Target: Prophage protein

Target sequence: MKRGIFVDIPNEYSNVLWKVLKSIDIAVFDWRVRNEESYLIARGELDEALFPEEPSVVEGLALKKLVKDNVYYLIFADLKAYPKGEIAIDIETYEEFKESKCEVVVLAVDAQYIQIYAKDQKAIELMYENARNQGFYVEYVTDENDGRTRLSVW

Starting binder sequence: MRRYRLRLGPDNEPELFDADDNRIPDPSPYLPNPRLQRLIEQLKRARASGLPIGKIRIRLPDPQ

Backbone model:
Amino acid sequence: MKRGIFVDIPNEYSNVLWKVLKSIDIAVFDWRVRNEESYLIARGELDEALFPEEPSVVEGLALKKLVKDNVYYLIFADLKAYPKGEIAIDIETYEEFKESKCEVVVLAVDAQYIQIYAKDQKAIELMYENARNQGFYVEYVTDENDGRTRLSVW
Amino acid sequence: MRRYRLRLGPDNEPELFDADDNRIPDPSPYLPNPRLQRLIEQLKRARASGLPIGKIRIRLPDPQ
Repeated sequence: MKRGIFVDIPNEYSNVLWKVLKSIDIAVFDWRVRNEESYLIARGELDEALFPEEPSVVEGLALKKLVKDNVYYLIFADLKAYPKGEIAIDIETYEEFKESKCEVVVLAVDAQYIQIYAKDQKAIELMYENARNQGFYVEYVTDENDGRTRLSVW
Repeated sequence: MRRYRLRLGPDNEPELFDADDNRIPDPSPYLPNPRLQRLIEQLKRARASGLPIGKIRIRLPDPQ
């Protein structure tokens, strides 16, 4: 069974999170953001943190504008999508993800890859095809190949 | 957790600054932090690719 996708990302300053997520409608969710270390680019250099310094819930349209309309270096990021109006209870494992109201988990690690879990199988296929069509190296994450033990970047 | 700033010196030596932008003369107590080490490695990769880094904000636990 497909759990999600794994995408290699180029080592560059860009709006890469938008490029990977644009095939699905992220604005329909509220996002629990546990941002770690990703940085906006200003004057050609790393500048302010991309995400709030404290864990917070960000409206999906606000997140979309943030990741679409800016240039950044995505080093570590932890974004978890919930239906609007749901309490965004923290989750730590794939089993907890399955049992929760969380619909999407986005993990960016070491500025090298983004791993995405989704409950909606159509969303997985849309993201896979989008990444492939843009020339990213992409693989499915499955029950058989998933070696990740925790849904976090630290 | 406290706010710091981090810069890579010309030899990729980490330079740490407190919230008031004062250089911490000896960053050694912070360096064992695995999150900081992973971040430093990614900043080295960015520099090696010709990406300008500057001085960045980070949050670290107290060293003690």

All structures and outcomes here were computed predictions, and none came from an assay.

Design 1 made the substitution Leu51→Arg in a binder loop, where the leucine had packed against target Asn11, Glu12, Tyr13 and Tyr73. It was predicted to be strongly deleterious, and no reliable binding mode emerged. A long, charged side chain probably suited this partly aromatic patch poorly. The starting binder remained the incumbent.

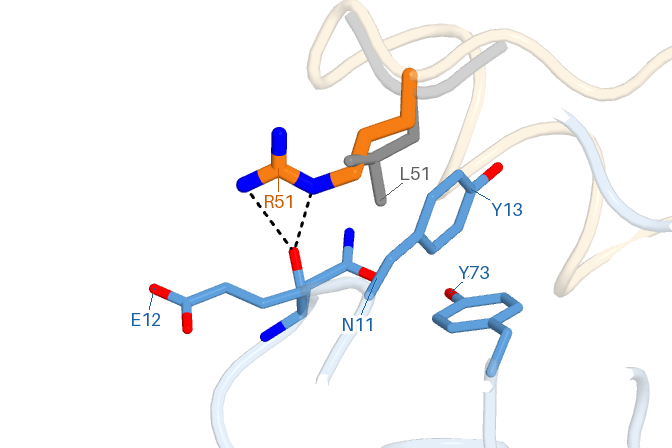
Leu51→Arg beside target Asn11, Glu12, Tyr13 and Tyr73, with the old side chain in gray, the new one in orange and target residues in blue. Throughout, dashed lines are the polar contacts of just the one model drawn; the text counts only contacts that most of the models share.

Design 2 combined Arg38→Asn and Leu39→Phe in the binder's helix. Arg38 had packed on target Phe76, formed a salt bridge with Asp110 and hydrogen-bonded to the Val153 backbone, while Leu39 had rested on target Glu37. The pair was predicted to be deleterious. Phe39 added contacts with target Tyr39 and Ile75, but Asn38 kept only the Phe76 packing and a hydrogen bond to Asp110. Losing arginine's charge and reach may have outweighed the extra packing.

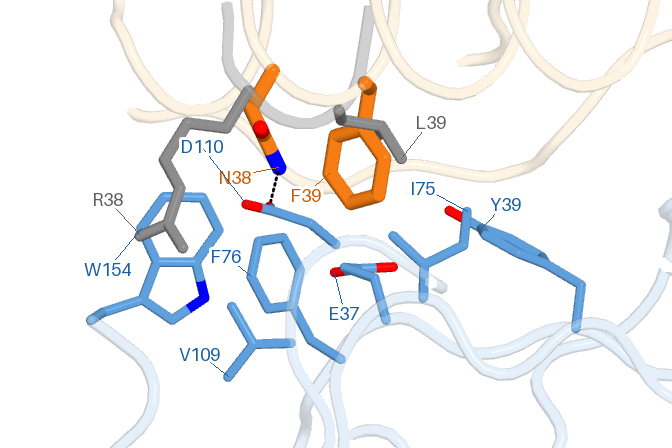
Arg38→Asn and Leu39→Phe among target Glu37, Tyr39, Ile75, Phe76 and Asp110.

Design 3 introduced Ile56→Tyr in the binder's third strand, replacing a side chain that lay against target Tyr39 and Leu46. The prediction was strongly deleterious, leaving the binder's placement uncertain. The ring was probably too bulky for that space.

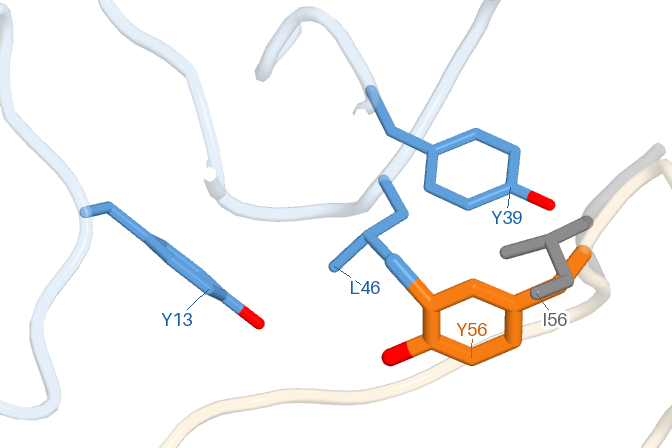
Ile56→Tyr near target Tyr13, Tyr39 and Leu46.

Design 4 paired Arg3→Met in the binder's first strand with Leu43→Ile in its helix. Arg3 had formed a salt bridge with target Glu53, and Leu43 had only grazed target Leu46 and Ile75. Together they were predicted to be strongly deleterious, and no dependable complex was obtained. Either the missing charge or altered helix packing could have been responsible.

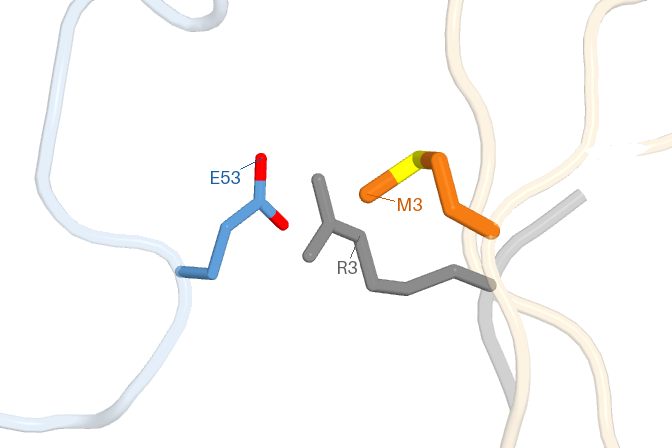
Arg3→Met beside target Glu53.

Design 5 carried Ile58→Asp, at a binder strand position that had made only faint contact with target Glu37 and Tyr39. This was predicted to be deleterious. The aspartate hydrogen-bonded to target Tyr39 but sat close to Glu37, so repulsion between like charges was a likely cost. Binder Arg59 also lost its salt bridge with target Glu54.

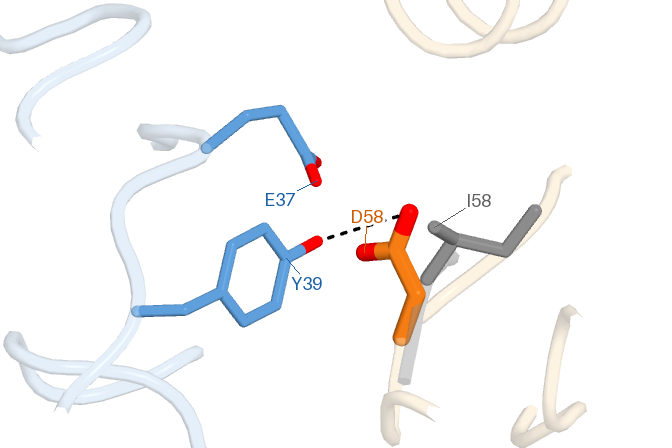
Ile58→Asp beside target Glu37 and Tyr39.

Design 6 contained Arg3→Thr and Ile53→Pro. Binder Arg3 had paired with target Glu53, while binder Ile53, in the loop, had packed on target Leu46 and shared a backbone hydrogen bond with it. The combination was predicted to be strongly deleterious and could not be placed with confidence. Proline may have distorted the loop, although this design, like design 4, also lacked Arg3.

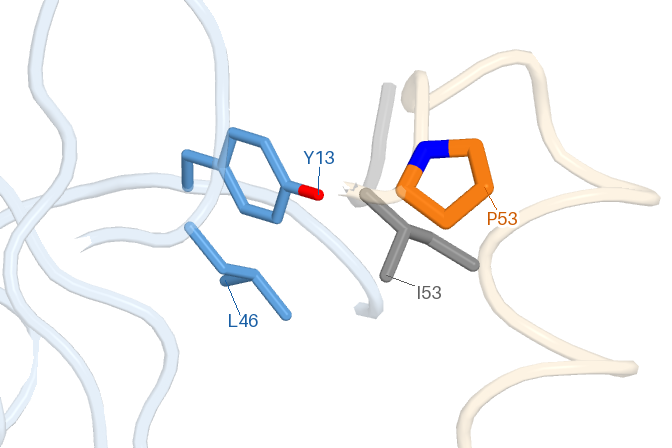
Ile53→Pro near target Tyr13 and Leu46, with the variant overlaid on the incumbent's pose.

Design 7 made the substitution Ile56→Val, shortening the binder side chain that touched target Tyr39 and Leu46. It was predicted to be neutral, and the incumbent stayed. Valine kept both contacts, and binder Arg45 gained a hydrogen bond to target Asn11. Taken with design 3, this suggested that the site accepted a slightly smaller branched residue more readily than a large ring.

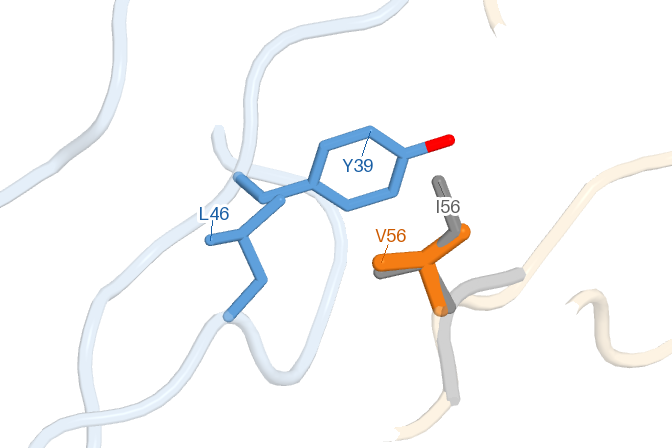
Ile56→Val against target Tyr39 and Leu46.

Design 8 reversed a charge in the binder's third strand with Arg57→Glu. The arginine had packed and formed a salt bridge with target Glu48, and its backbone had hydrogen-bonded to target Tyr39. The reversal was predicted to be deleterious. Glu57 hardly reached target Tyr39, Asp47 or Glu48, and the salt bridges of binder Arg3 and Arg38 also disappeared. The acidic surface probably repelled the new carboxylate.

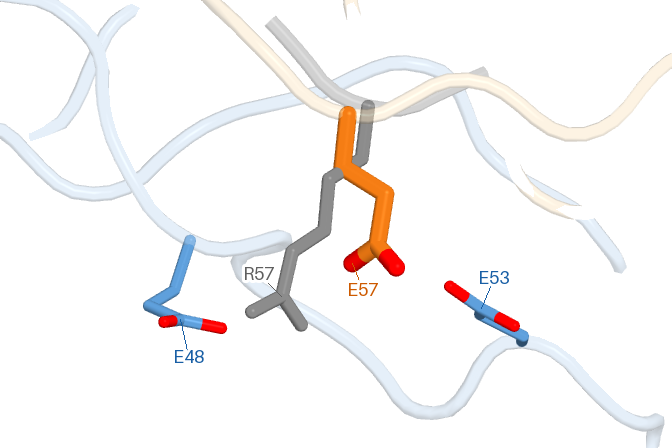
Arg57→Glu with target Glu48 and Glu53.

Design 9 joined Leu39→Ala with Leu51→Met. The first binder leucine had touched target Glu37, and the second had lain on target Asn11, Glu12, Tyr13 and Tyr73. A strongly deleterious effect was predicted, with no trustworthy pose. Alanine offered less surface and methionine was more flexible, so packing may have suffered at either site.

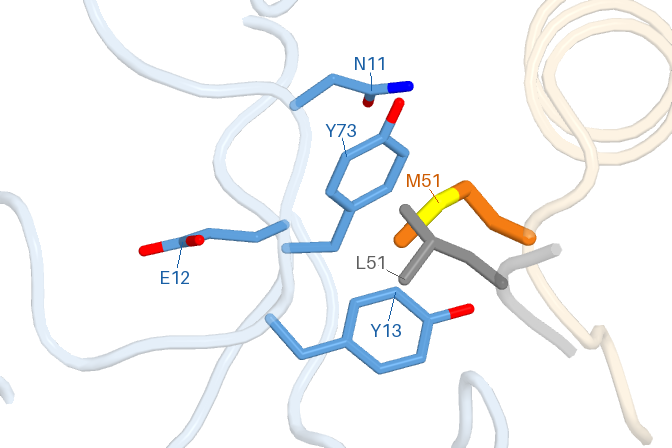
Leu51→Met beside target Asn11, Glu12, Tyr13 and Tyr73.

Design 10 introduced Gln42→Val in the binder's helix, where glutamine had packed against target Ile75 and Asp110. The substitution was predicted to be strongly beneficial, and this design became the incumbent. Valine retained both contacts and added target Tyr73. A compact, nonpolar side chain probably fitted beside Tyr73 and Ile75 without the cost of burying a polar amide.

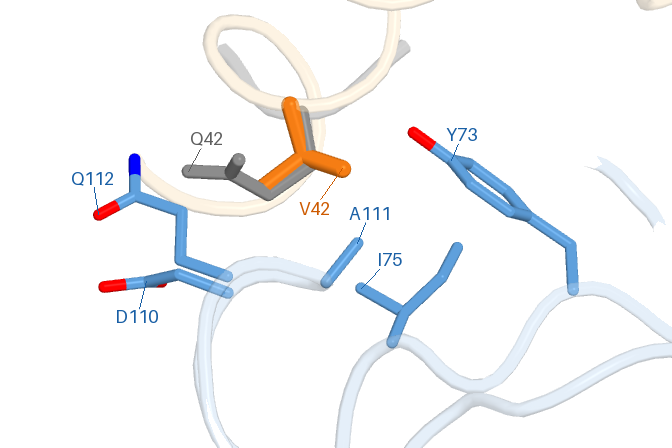
Gln42→Val among target Tyr73, Ile75, Asp110, Ala111 and Gln112.

Design 11 changed the same binder position with Val42→Leu. The valine had sat against target Tyr73, Ile75 and Asp110. Leucine was predicted to be strongly deleterious. It packed on target Phe76 and Asp110 instead, losing Tyr73 and Ile75, and binder Arg38 and Arg45 lost hydrogen bonds to target Val153 and Asn11, respectively. Shape apparently mattered as well as hydrophobicity, with the longer side chain perhaps displacing the helix.

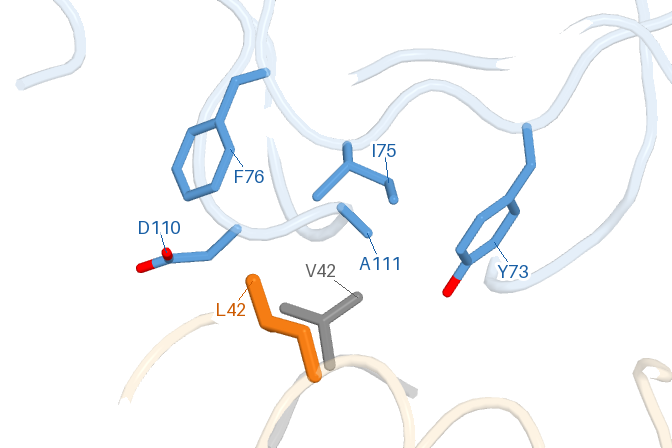
Val42→Leu among target Tyr73, Ile75, Phe76 and Asp110.

Design 12 enlarged two residues of the binder's helix through Val42→Tyr and Ala46→Val. Both had touched target Tyr73, and Val42 had also contacted Ile75 and Asp110. The pair was predicted to be strongly deleterious. Val46 stayed on Tyr73, while Tyr42 left it, packing on target Ile75, Phe76 and Asp110 and hydrogen-bonding to the last. Binder Arg35 gained a salt bridge, but Arg3 and Arg38 lost theirs. The combined bulk probably shifted the helix.

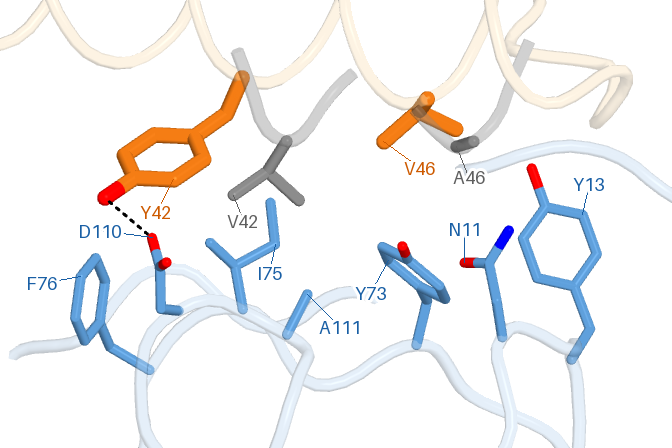
Val42→Tyr and Ala46→Val near target Tyr73, Ile75, Phe76 and Asp110.

Design 13 combined Val42→Leu with Leu51→Phe. Binder Val42 had contacted target Tyr73, Ile75 and Asp110, and binder Leu51 had covered target Asn11, Glu12, Tyr13 and Tyr73. The predicted effect was strongly deleterious. Leu42 retained only Asp110, and Phe51 only Glu12 and Tyr13. Because Val42→Leu had already done badly alone, the result said little about phenylalanine, except that it offered no rescue.

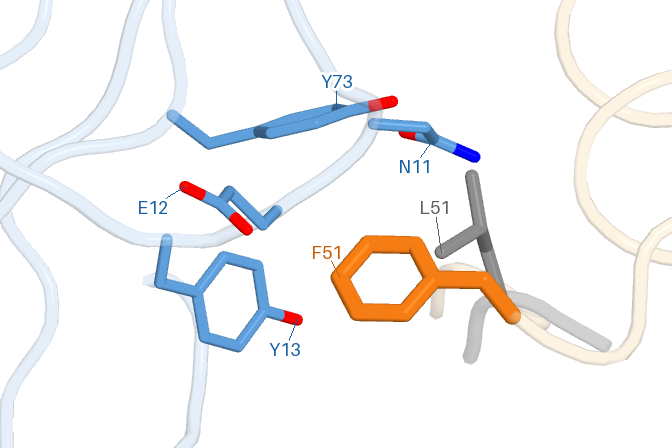
Leu51→Phe near target Asn11, Glu12, Tyr13 and Tyr73, with the incumbent overlaid on the new pose.

Design 14 carried Ser49→Trp in the binder's helix and Leu51→Ile in the following loop. The serine had hydrogen-bonded to target Asn11, and the leucine had packed on target Asn11, Glu12, Tyr13 and Tyr73. These substitutions were predicted to be strongly deleterious. Trp49 merely rested on Asn11, Ile51 lost Glu12, and binder Val42 lost Tyr73. Tryptophan's bulk or isoleucine's different branching may have unsettled this end of the helix.

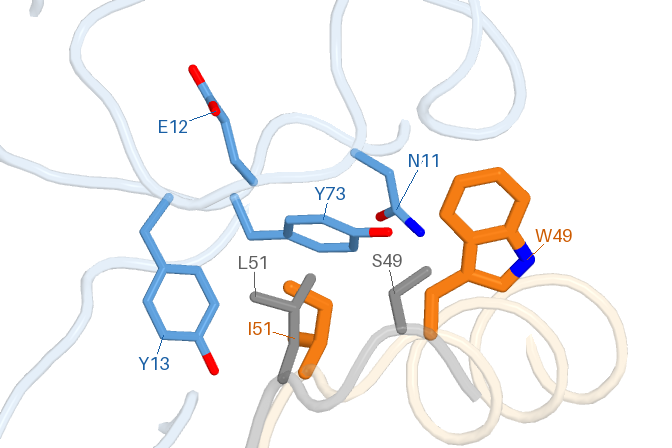
Ser49→Trp and Leu51→Ile beside target Asn11, Glu12, Tyr13 and Tyr73.

Design 15 trimmed two binder residues with Ala46→Gly and Ile53→Val. Ala46 had packed on target Tyr73, and Ile53 had met target Leu46 through packing and a backbone hydrogen bond. The trimming was predicted to be strongly deleterious. Neither new residue made more than glancing contact, and binder Ser49 lost its hydrogen bond to target Asn11. Glycine may have weakened the helix as well as removing a packing methyl group, though its effect was not isolated.

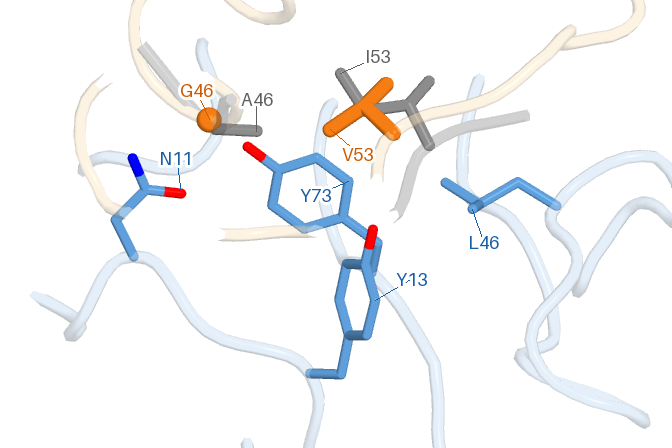
Ala46→Gly and Ile53→Val near target Asn11, Tyr13, Leu46 and Tyr73.

Design 16 paired Leu51→Ala with Arg57→Tyr. Binder Leu51 had lain against target Asn11, Glu12, Tyr13 and Tyr73, while binder Arg57 had made a backbone hydrogen bond to target Tyr39 and a salt bridge with Glu48. The outcome was predicted to be strongly deleterious, without a credible docked arrangement. Removing most of the leucine's packing surface was a plausible cause, but the tyrosine could also have contributed.

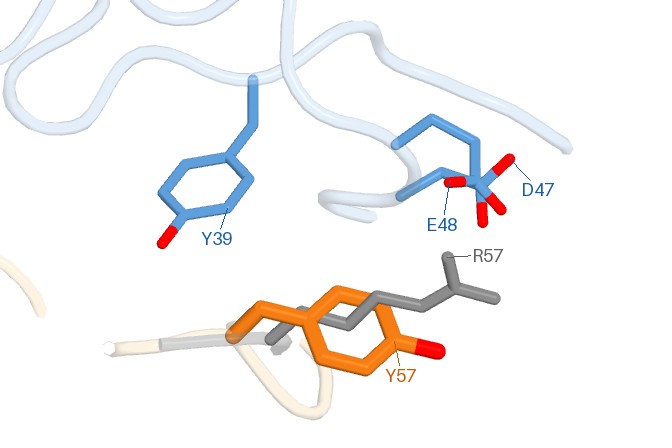
Arg57→Tyr near target Tyr39, Asp47 and Glu48, with the variant overlaid on the incumbent's pose.

Design 17 contained Ile53→Thr and Arg57→Pro. Binder Ile53 had packed on target Leu46 and bonded to its backbone, and binder Arg57 had hydrogen-bonded to target Tyr39 and paired with Glu48. The combination was predicted to be beneficial and became the incumbent. Thr53 only brushed the target, but Pro57 kept the backbone hydrogen bond and packed on Tyr39 and Glu48. Binder Pro52 gained contact with target Glu45, while Leu51 lost target Tyr73. Proline may have steadied the strand and offset the lost salt bridge, although neither substitution was tested alone.

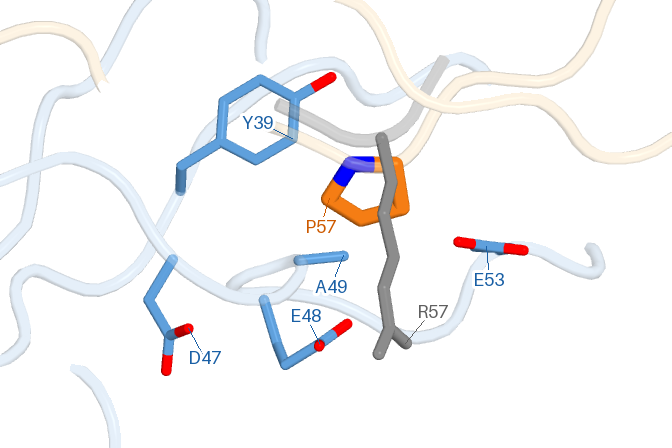
Arg57→Pro near target Tyr39, Asp47, Glu48, Ala49 and Glu53.

Design 17 was the best overall, carrying Gln42→Val, Ile53→Thr and Arg57→Pro. Its interface was modelled with confidence, and it was predicted to be a large improvement on the starting binder.

Final binder sequence: MRRYRLRLGPDNEPELFDADDNRIPDPSPYLPNPRLQRLIEVLKRARASGLPTGKIPIRLPDPQ

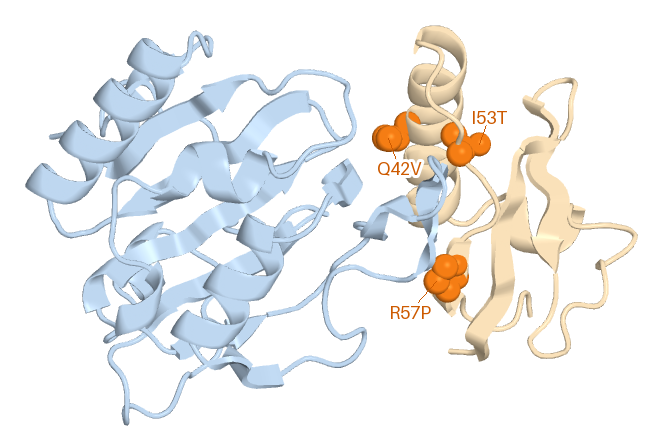
The final complex, with the target in pale blue, the binder in pale orange and side chains that differ from the start as orange spheres.

For this target, the predictions favored compact nonpolar packing flanked by positive charge. The clearest preference was for valine at binder position 42, against target Tyr73, Ile75 and Asp110. The best design also kept a small Ala46 on target Tyr73, Ser49 bonded to target Asn11 and Leu51 on target Asn11, Glu12 and Tyr13. Every design that altered one of these three binder residues fared much worse, though only Leu51→Arg was tested alone.

In the binder's third strand, the predictions favored isoleucine or valine at 56, against target Tyr39 and Leu46, and a residue at 57 that preserved the backbone hydrogen bond to Tyr39. The salt bridge to target Glu48 and the backbone bond to target Leu46 proved dispensable when Thr53 and Pro57 came together. Binder Arg3, Arg38 and Arg59 supplied modelled salt bridges to target Glu53, Asp110 and Glu54, respectively. The predictions argued against longer side chains at binder position 42, arginine at 51, a bulky ring at 56, and acidic residues at 57 or 58, which faced the target's own carboxylates.